Antibody Fv variants against a putative transcriptional regulator

The target is a putative transcriptional regulator from Alphaproteobacteria: MPGLELDLETFEQKATEVADILRALANERRLMILCKLVEWGEANVTSLVEAVGLSQSALSQHLAKMRDEGIVTTRRESQTIWYRIADPRIEQLFGLLYELYCKQAKTDKSA

The starting Fv, with heavy (H:) and light (L:) chains each numbered sequentially: VH: EVQLVQSGAEVKKPGASVKVSCKASGYTSTDDIVHWVRQAPGQGLEWIGGIIPGSGDTVYRRKFQGRVTMTADTSTSTVYMELSSLRSEDTAVYYCARQDLLTSDEVWGQGTLVTVSS VL: DVQVTQSPSSLSASVGDRVTITCRSSQSLSYDDDPIQASWYLHKPGKAPQLLIYEASNRASGVPDRFSGSGSGTDFTLTISSLQPEDFATYYCMQPLKQPHTFGQGTKVEIK

Computed backbone of the complex, before any changes:
């Protein structure tokens, strides 16, 4: 495969897009929520409150804002609303961040 | 204009249960949180828990876990709080409050006095 | 639990006085660039509590300009610039950031 070819305009556009994504995610409470959504696939408010230690009010406000921004989406099952990461790029990015920083090593059952 | 109207005062014996209702009138959203807060005589305000009526998601303060159940009937715009195994220290005025998630505006019910006595 | 402690527990004041109530939390309520999660309530016997200030400094809808809030981190202040007859009540600070929501013990403002 030939070497990488970058023109300045393409590089600047991609850098801008990445910077925008990083700015939208630069919030400790959002990172805590998103790590759990990656770990679990989806979650409701009650389980997230227990896992991240934020109040129902604080957590619900962040989820509402992230839904309006297109970062998370919802589905309804009976009387329960489930949140999940909506943007595939953000899901892939947080998959990596989860592996590097959020993932707890499994207990070694064979040791 | 939204108003919250709670059920009337109750007198209960220790060990009984009480179920307090909180009905919204006017425009309502099922995405908001309905909190329950109480005030025992001579005491301050104490948060009990909250429910999101549209999803049924509940969160309870640990000291009430196992004794409190919050439910919602969205067809009647009504939220309920049931407190079981009542003790004399549960004597209080119980309030419901609706919090708008985006504006932080709050609407409070008028309060329900629950008296627990032998 | 995040403890929230108010000072003073009570005070006597006259109409027109400037009143200051302080609140201290056991943990910081300031995170990043997020709105600071501290609220103030007014409560009169026989009536429902009323939200006065949210996010440390924002007045709730319909709350008069004489009420103001300030602070950051662990220290928060409610100020009533010119006390009115309807302001004699008990005031509570509250943190809605960490589970569970916790109120201060209250500050009773009485007529002198």
């Amino acid at each position: 495969m030939p070497g990488l070819e970058l023109d300045l305009e393409t590089f600047e556009q991609k850098a801008t897009e990445v910077a925008d994504i990083l700015r939208a995610l630069a919030n400790e409470r959002r990172l805590m929520i998103l790590c759990k959504l990656v770990e679990w696939g989806e979650a409701n408010v009650t389980s997230l409150v227990e896992a991240v230690g934020l109040s129902q009010s604080a957590l619900s406000q962040h989820l509402a804002k992230m839904r309006d921004e297109g970062i998370v989406t919802t589905r309804r099952e009976s009387q329960t609303i489930w949140y999940r990461i909506a943007d595939p790029r953000i899901e892939q990015l947080f998959g990596l961040l989860y592996e590097l920083y959020c993932k707890q090593a499994k207990t070694d059952k064979s040791a | 204009e939204v108003q919250l109207v709670q059920s009337g005062a109750e007198v209960k014996k220790p060990g009984a249960s009480v179920k307090v209702s909180c009905k919204a009138s006017g425009y309502t959203s099922t995405d908001d949180i309905v909190h329950w807060v109480r005030q025992a005589p001579g005491q301050g305000l104490e948060w009990i828990g909250g429910i999101i009526p549209g999803s049924g998601d509940t969160v309870y303060r640990r000291k009430f876990q196992g004794r409190v159940t919050m439910t919602a009937d969205t067809s009647t715009s009504t939220v309920y709080m049931e407190l079981s195994s009542l003790r004399s220290e549960d004597t209080a005025v119980y309030y419901c409050a609706r919090q708008d998630l985006l504006t932080s505006d709050e609407v409070w019910g008028q309060g329900t006095l629950v008296t627990v006595s032998s | 639990d995040v403890q929230v402690t108010q000072s003073p527990s009570s005070l006597s004041a006259s109409v027109g006085d400037r009143v200051t109530i302080t609140c201290r939390s056991s943990q910081s309520l300031s995170y990043d660039d997020d709105p600071i999660q501290a609220s103030w309530y007014l409560h009169k016997p026989g009536k429902a509590p009323q939200l006065l200030i949210y996010e440390a400094s924002n007045r709730a809808s319909g709350v008069p300009d004489r009420f103001s809030g300030s602070g950051s981190g662990t220290d928060f202040t409610l100020t009533i610039s010119s006390l009115q007859p309807e302001d004699f009540a008990t005031y509570y600070c509250m943190q809605p950031l960490k589970q569970p929501h916790t109120f201060g013990q209250g500050t009773k403002v009485e007529i002198k």

All structures and binding outcomes here come from a model, and none has been measured.

Variant 1. Summary for H:Gly50→Arg + H:Ile52→Thr + L:Leu97→Arg: a large predicted setback. In the starting design, H:Gly50 and H:Ile52 of CDR-H2 graze target Gln56, while L:Leu97 of CDR-L3 forms a backbone-to-backbone hydrogen bond with target Ser55. The variant cannot be placed reliably on the target. The long, charged arginines may crowd this region, but no single mutation can be blamed. The start remains the working design.

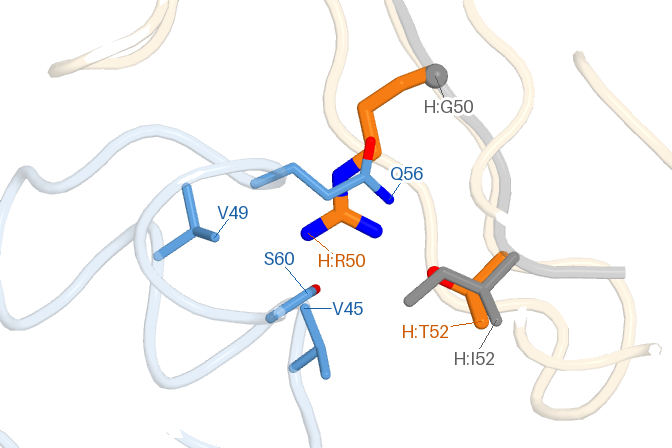
H:Ile52→Thr and H:Gly50→Arg are laid onto the earlier pose, with old side chains gray, new ones orange, and target Val45, Val49, Gln56 and Ser60 blue. In every panel, a dashed line is a polar contact in that particular model; only those that persist from model to model count as bonds in the text.

Variant 2. L:Leu97→Phe probably impairs binding severely, according to the model. The backbone bond to target Ser55 does not itself require leucine, yet with phenylalanine no dependable pose emerges. A rigid aromatic ring may not fit where the main chains approach so closely. L:Leu97 stays.

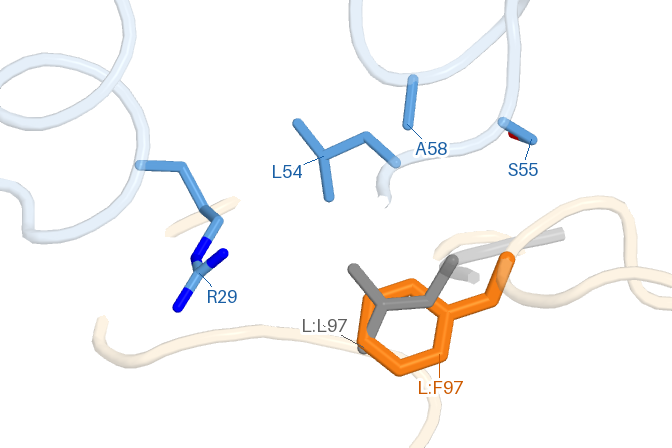
L:Leu97→Phe is shown with target Arg29, Leu54, Ser55 and Ala58.

Variant 3. Under H:Val59→Met, predicted binding to the target is worse. This CDR-H2 valine rests against target Gln56, whereas the methionine variant's placement is too uncertain to assign contacts. A longer, more flexible side chain may be hard to accommodate here, and the working design keeps valine.

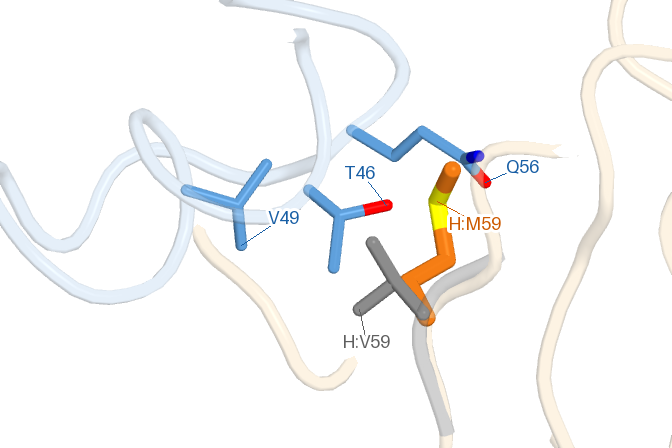
H:Val59→Met is overlaid on the earlier pose beside target Thr46, Val49 and Gln56.

Variant 4. Summary for H:Gly50→Tyr: a major setback in the prediction. Glycine only brushes target Gln56, and with tyrosine the model finds no convincing arrangement of the complex. Together with the arginine in variant 1, this suggests that the position has little room. A glycine near the interface does not necessarily mark a cavity that can be filled. H:Gly50 is retained.

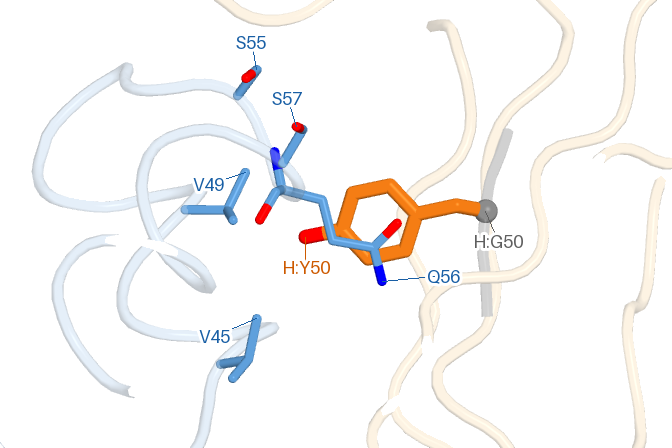
H:Gly50→Tyr is superimposed on the earlier pose near target Ser55, Gln56 and Ser57.

Variant 5. L:Gln99→Asp is expected to improve binding greatly. The CDR-L3 glutamine lies against target Ser55; aspartate keeps that contact and adds a hydrogen bond to the backbone of target Gln56. The target passes from loop into helix here, and a short carboxylate is plausibly a good partner for the exposed backbone amides at a helix start. Elsewhere, H:Ser104 gains a hydrogen bond to target Gln61, and L:Asp34 loses its salt bridge with target Arg29. This variant becomes the working design.

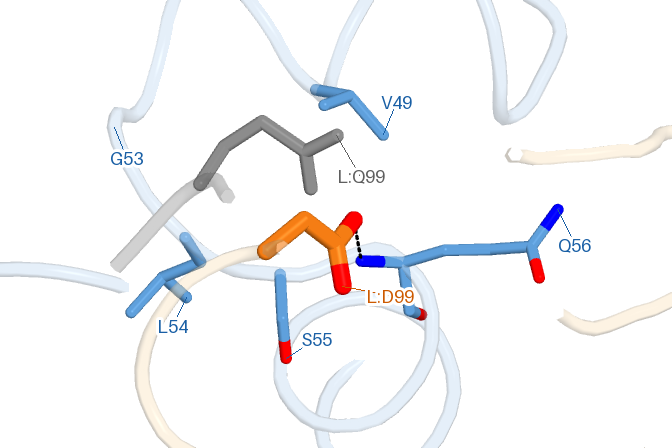
L:Gln99→Asp appears with target Gly53, Leu54, Ser55 and Gln56.

Variant 6. Under H:Thr58→Gln, modelled binding is essentially unaffected. Threonine and glutamine alike make only glancing contact with target Gln56, so this CDR-H2 side chain seems to contribute little to the interface. The mutation is not carried forward.

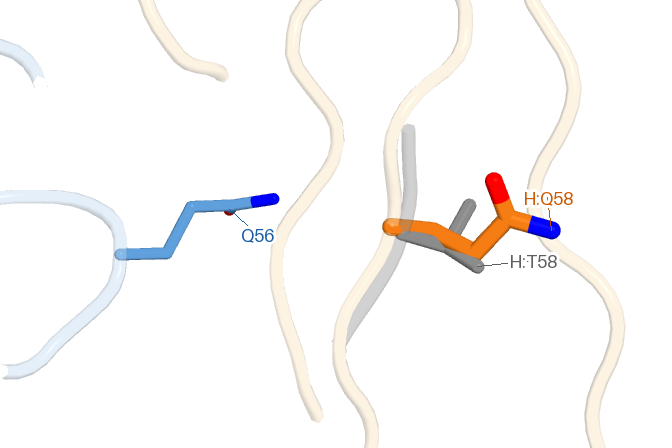
H:Thr58→Gln is drawn next to target Gln56.

Variant 7. Summary for H:Ser55→Arg: a computed setback. The small CDR-H2 serine sits against Ile81 on a target strand. Arginine gives up that packing and merely skims Gln79 in a target loop. The likely cost is the exchange of a close contact for a long, charged side chain with no firm partner. Serine stays.

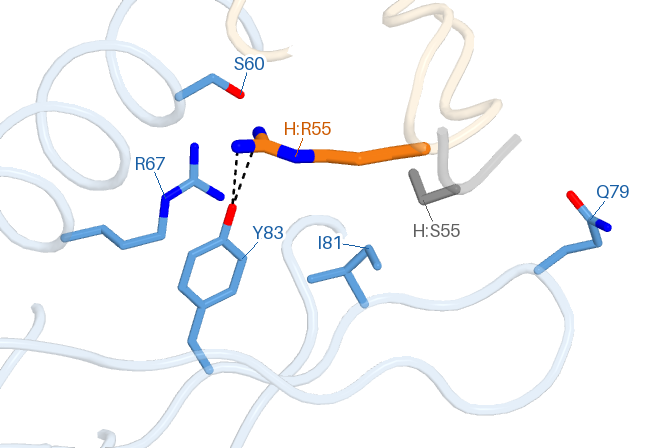
H:Ser55→Arg is shown among target Arg67, Gln79, Ile81 and Tyr83.

Variant 8. H:Ser55→Lys + H:Leu101→Thr + L:Asp34→Ala is predicted to impair binding sharply. In the working design, H:Ser55 contacts target Ile81, H:Leu101 of CDR-H3 covers target Ser60 and Gln61, and L:Asp34 of CDR-L1 hydrogen-bonds to target Asn27 and His62. The variant has no trustworthy pose. Packing and polar contacts are put at risk together, so their shares of the loss cannot be separated. None of the mutations is kept.

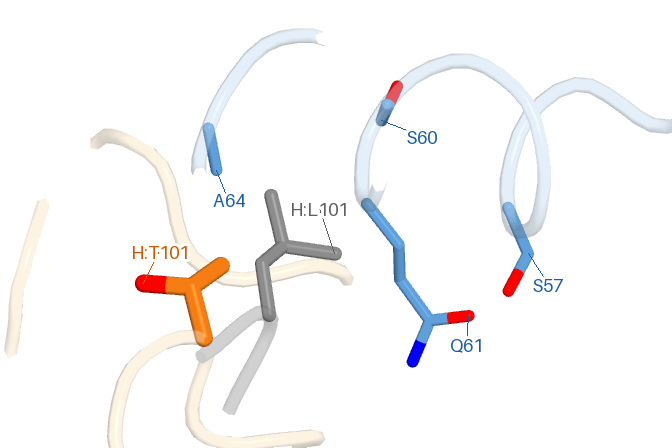
H:Leu101→Thr is laid onto the earlier pose with target Ser57, Ser60, Gln61 and Ala64.

Variant 9. Under H:Asp57→Ile, computed binding is far worse. This CDR-H2 aspartate hydrogen-bonds to target Thr46 and, through its backbone, to target Gln56. Isoleucine makes neither bond and only grazes those residues and target Val45, while H:Ile52 loses its packing against that valine. A branched hydrocarbon cannot replace a polar side-chain bond, and it may also displace the loop. Aspartate is retained.

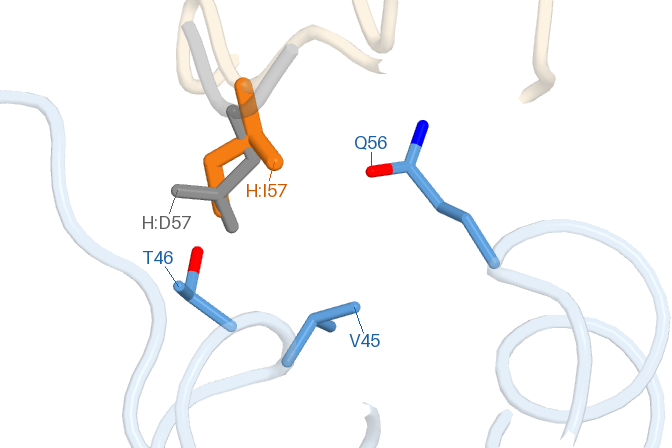
H:Asp57→Ile is pictured with target Val45, Thr46 and Gln56.

Variant 10. Summary for H:Val59→Ala: a neutral change in predicted binding. Alanine still leans on target Gln56, as valine does. Read alongside the methionine of variant 3, this suggests that the position tolerates a smaller side chain more readily than a longer one. The working design is unchanged.

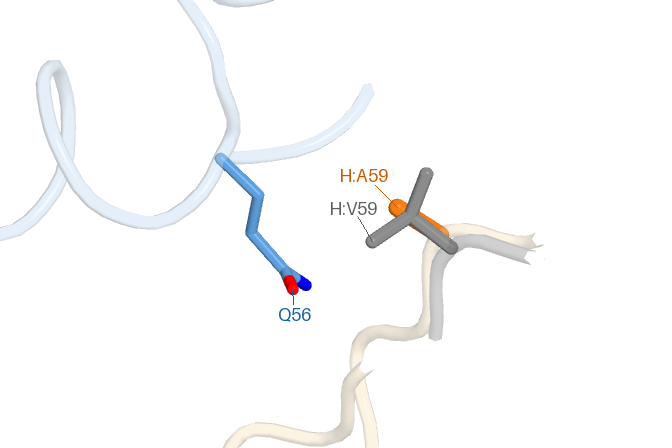
H:Val59→Ala is shown beside target Gln56.

Variant 11. L:Asp99→His probably impairs binding greatly, as modelled. Histidine preserves the packing against target Ser55 and the hydrogen bond to the backbone of target Gln56, and also packs against the latter residue. Farther away, H:Asp31 switches its salt bridge from target Arg67 to Arg76 and meets target Ile81, and H:Ser55 gains a backbone bond with target Gln79. Meanwhile, H:Gly54 loses its bond to target Arg76, and H:Leu101 its packing against target Gln61. The local contacts do not explain the drop; the lost negative charge or the heavy-chain rearrangement might. L:Asp99 stays.

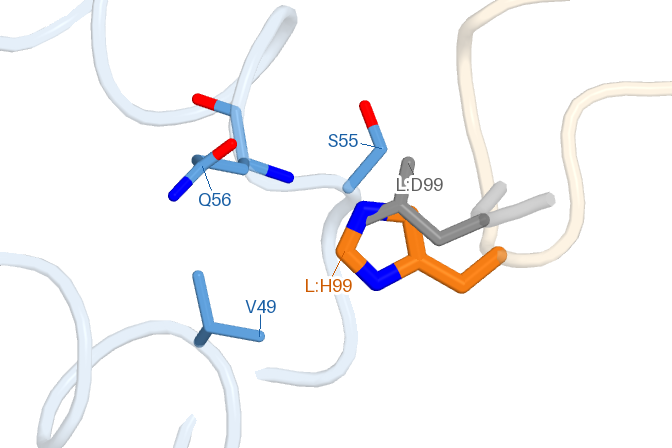
L:Asp99→His appears with target Val49, Ser55 and Gln56.

Variant 12. Under L:Gln37→Tyr, predicted binding is better. The CDR-L1 glutamine scarcely reaches target Gln61, whereas tyrosine packs against target Ala58 and hydrogen-bonds to target His62. A ring tipped with a hydroxyl appears to suit this partly nonpolar, partly polar helix face. Nearby, L:Asp34 gives up its own bond to target His62 and regains the salt bridge with target Arg29, and L:Asp33 adds a backbone hydrogen bond to target Asn27. Tyrosine joins the working design.

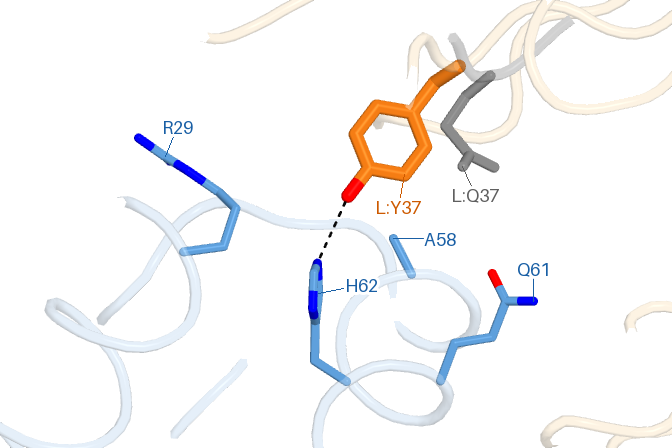
L:Gln37→Tyr is drawn with target Arg29, Ala58, Gln61 and His62.

Variant 13. Summary for H:Gln99→Arg + H:Leu101→His + L:Tyr37→Arg: a large modelled setback. In CDR-H3, H:Gln99 lightly touches target Ser57 and Gln61, but its replacement finds no lasting partner. H:His101 trades leucine's packing for faint contacts with target Gln61, Ala64 and Arg67. L:Arg37 still meets target Ala58 but lacks the bond to target His62. L:Asp34 takes over that bond while losing its links to target Asn27 and Arg29. Lost packing and added positive charge near a helix bearing target Lys65 and Arg67 may both contribute. The set is dropped.

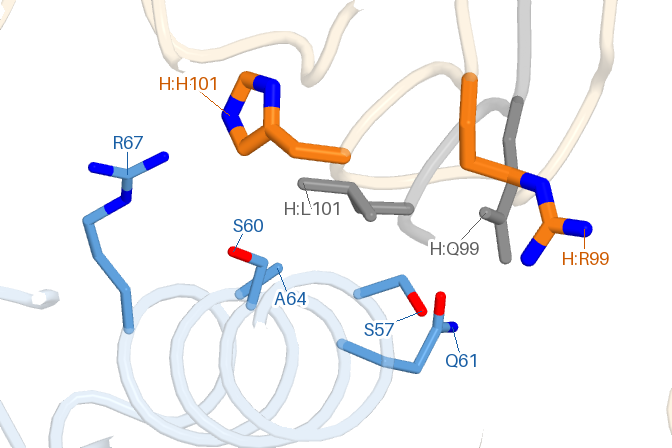
H:Leu101→His and H:Gln99→Arg are shown with target Ser57, Ser60, Gln61, Ala64 and Arg67.

Variant 14. H:Ser55→Leu + L:Asp34→Thr + L:Lys98→Leu is expected to impair binding. H:Leu55 maintains the contact with target Ile81. L:Thr34 bonds to target Asn27 through its backbone but loses aspartate's packing and salt bridge with target Arg29. In CDR-L3, L:Leu98 rests on target Leu54 in place of lysine's hydrogen bond to the backbone of target Gly53, which L:Tyr31 now supplies. The missing salt bridge is a plausible cause, though it is not isolated. The working design stands.

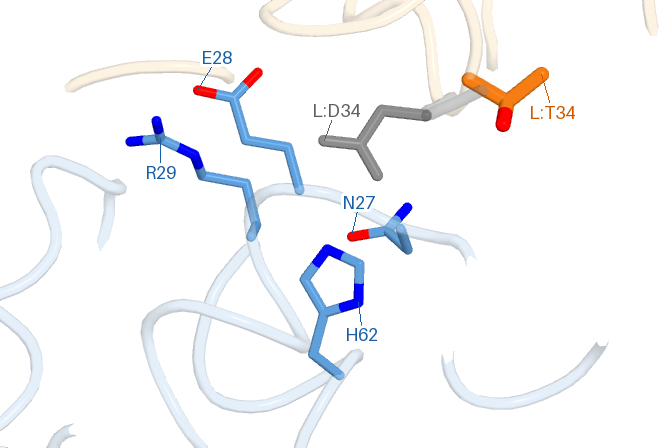
L:Asp34→Thr is pictured with target Asn27, Glu28, Arg29 and His62.

Variant 15. Under L:Tyr37→Trp, computed binding is worse. Tryptophan spreads across target Ala58, Gln61 and His62 but does not reproduce tyrosine's hydrogen bond to that histidine. H:Ile33 and H:Leu101 gain packing, and the hydrogen bond to target Ser57 passes from L:His101 to H:Gln99. Broader contact apparently fails to make up for a well-placed hydroxyl, so tyrosine stays.

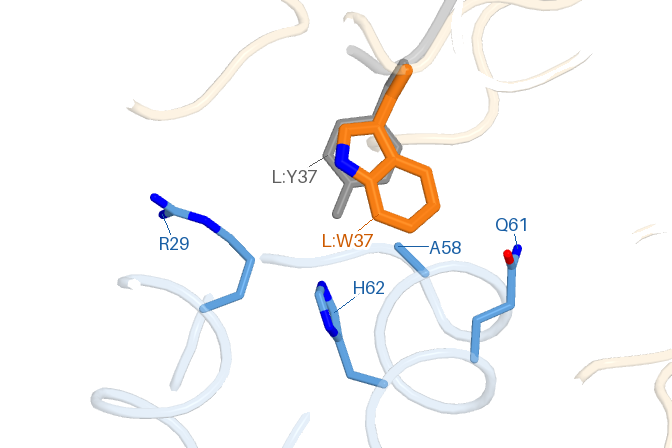
L:Tyr37→Trp is shown against target Arg29, Ala58, Gln61 and His62.

Variant 16. Summary for H:Gly54→Val + L:Pro35→Asp + L:Pro96→Ser: a predicted improvement. In CDR-H2, H:Val54 keeps glycine's backbone bond to target Arg76 and adds nonpolar packing against target Ile81. In CDR-L1, L:Pro35 only brushes target His62, whereas L:Asp35 packs and forms a salt bridge with target Arg29, taking over from L:Asp34. In CDR-L3, L:Ser96 preserves proline's backbone bond to target Ser55. Elsewhere, H:Leu101 and H:Leu102 gain packing against target Ala64 and Asp68, respectively, and L:Asp33 loses its bond to target Asn27. The added packing and relocated salt bridge may both help, but credit belongs to the whole set, which is carried forward.

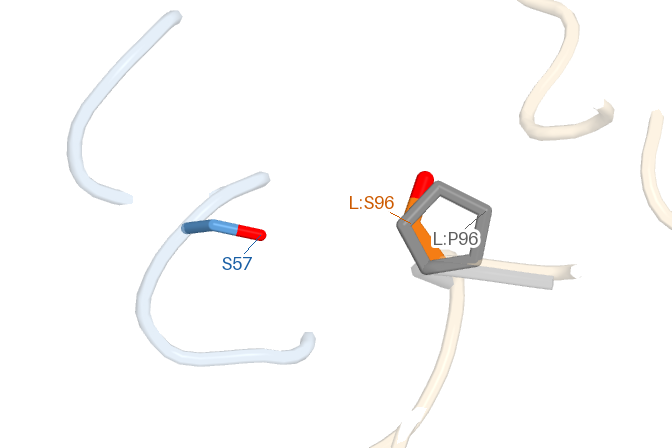
L:Pro96→Ser is drawn near target Ser57.

Variant 16 is the best design overall, and its predicted binding is far better than that of the start. It carries H:Gly54→Val + L:Pro35→Asp + L:Gln37→Tyr + L:Pro96→Ser + L:Gln99→Asp, and its interface is modelled with confidence.

Its sequence is: VH: EVQLVQSGAEVKKPGASVKVSCKASGYTSTDDIVHWVRQAPGQGLEWIGGIIPVSGDTVYRRKFQGRVTMTADTSTSTVYMELSSLRSEDTAVYYCARQDLLTSDEVWGQGTLVTVSS VL: DVQVTQSPSSLSASVGDRVTITCRSSQSLSYDDDDIYASWYLHKPGKAPQLLIYEASNRASGVPDRFSGSGSGTDFTLTISSLQPEDFATYYCMQSLKDPHTFGQGTKVEIK

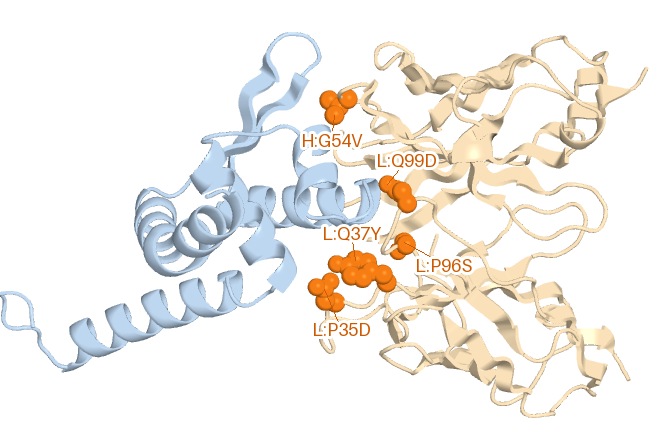
The whole final complex is shown with the target pale blue, the binder pale orange, and side chains that differ from the start as orange spheres.

For this target, the predictions favor a light chain that makes precise polar contacts. CDR-L3 follows target Gly53 through Ser57, using the backbones of L:Ser96 and L:Leu97 and the side chains of L:Lys98, L:Asp99 and L:His101. The clearest single preferences are the short, acidic L:Asp99, over glutamine or histidine, and the hydroxyl-bearing ring of L:Tyr37, over glutamine or tryptophan. The best design also offers target Arg29 a carboxylate from L:Asp35 and packing from L:Tyr31.

On the heavy chain, the predictions favor the polar H:Asp57 and compact residues at H:Gly50, H:Ser55 and H:Val59, with alanine also acceptable at the last. H:Ile33 and H:Ile52 pack around target Gln56, H:Val54 meets target Ile81, H:Leu101 and H:Leu102 cover the target helix from Ser60 to Asp68, and H:Asp31 pairs with target Arg67, although none of these is tested alone.

The predictions disfavor extra bulk at H:Gly50, H:Val59 and L:Leu97, close to target Ser55 and Gln56, and the exchange of hydrogen bonds for hydrophobic surface at H:Asp57 or L:Tyr37. Every variant that introduces arginine or lysine also ranks lower, though only H:Ser55→Arg isolates such a mutation.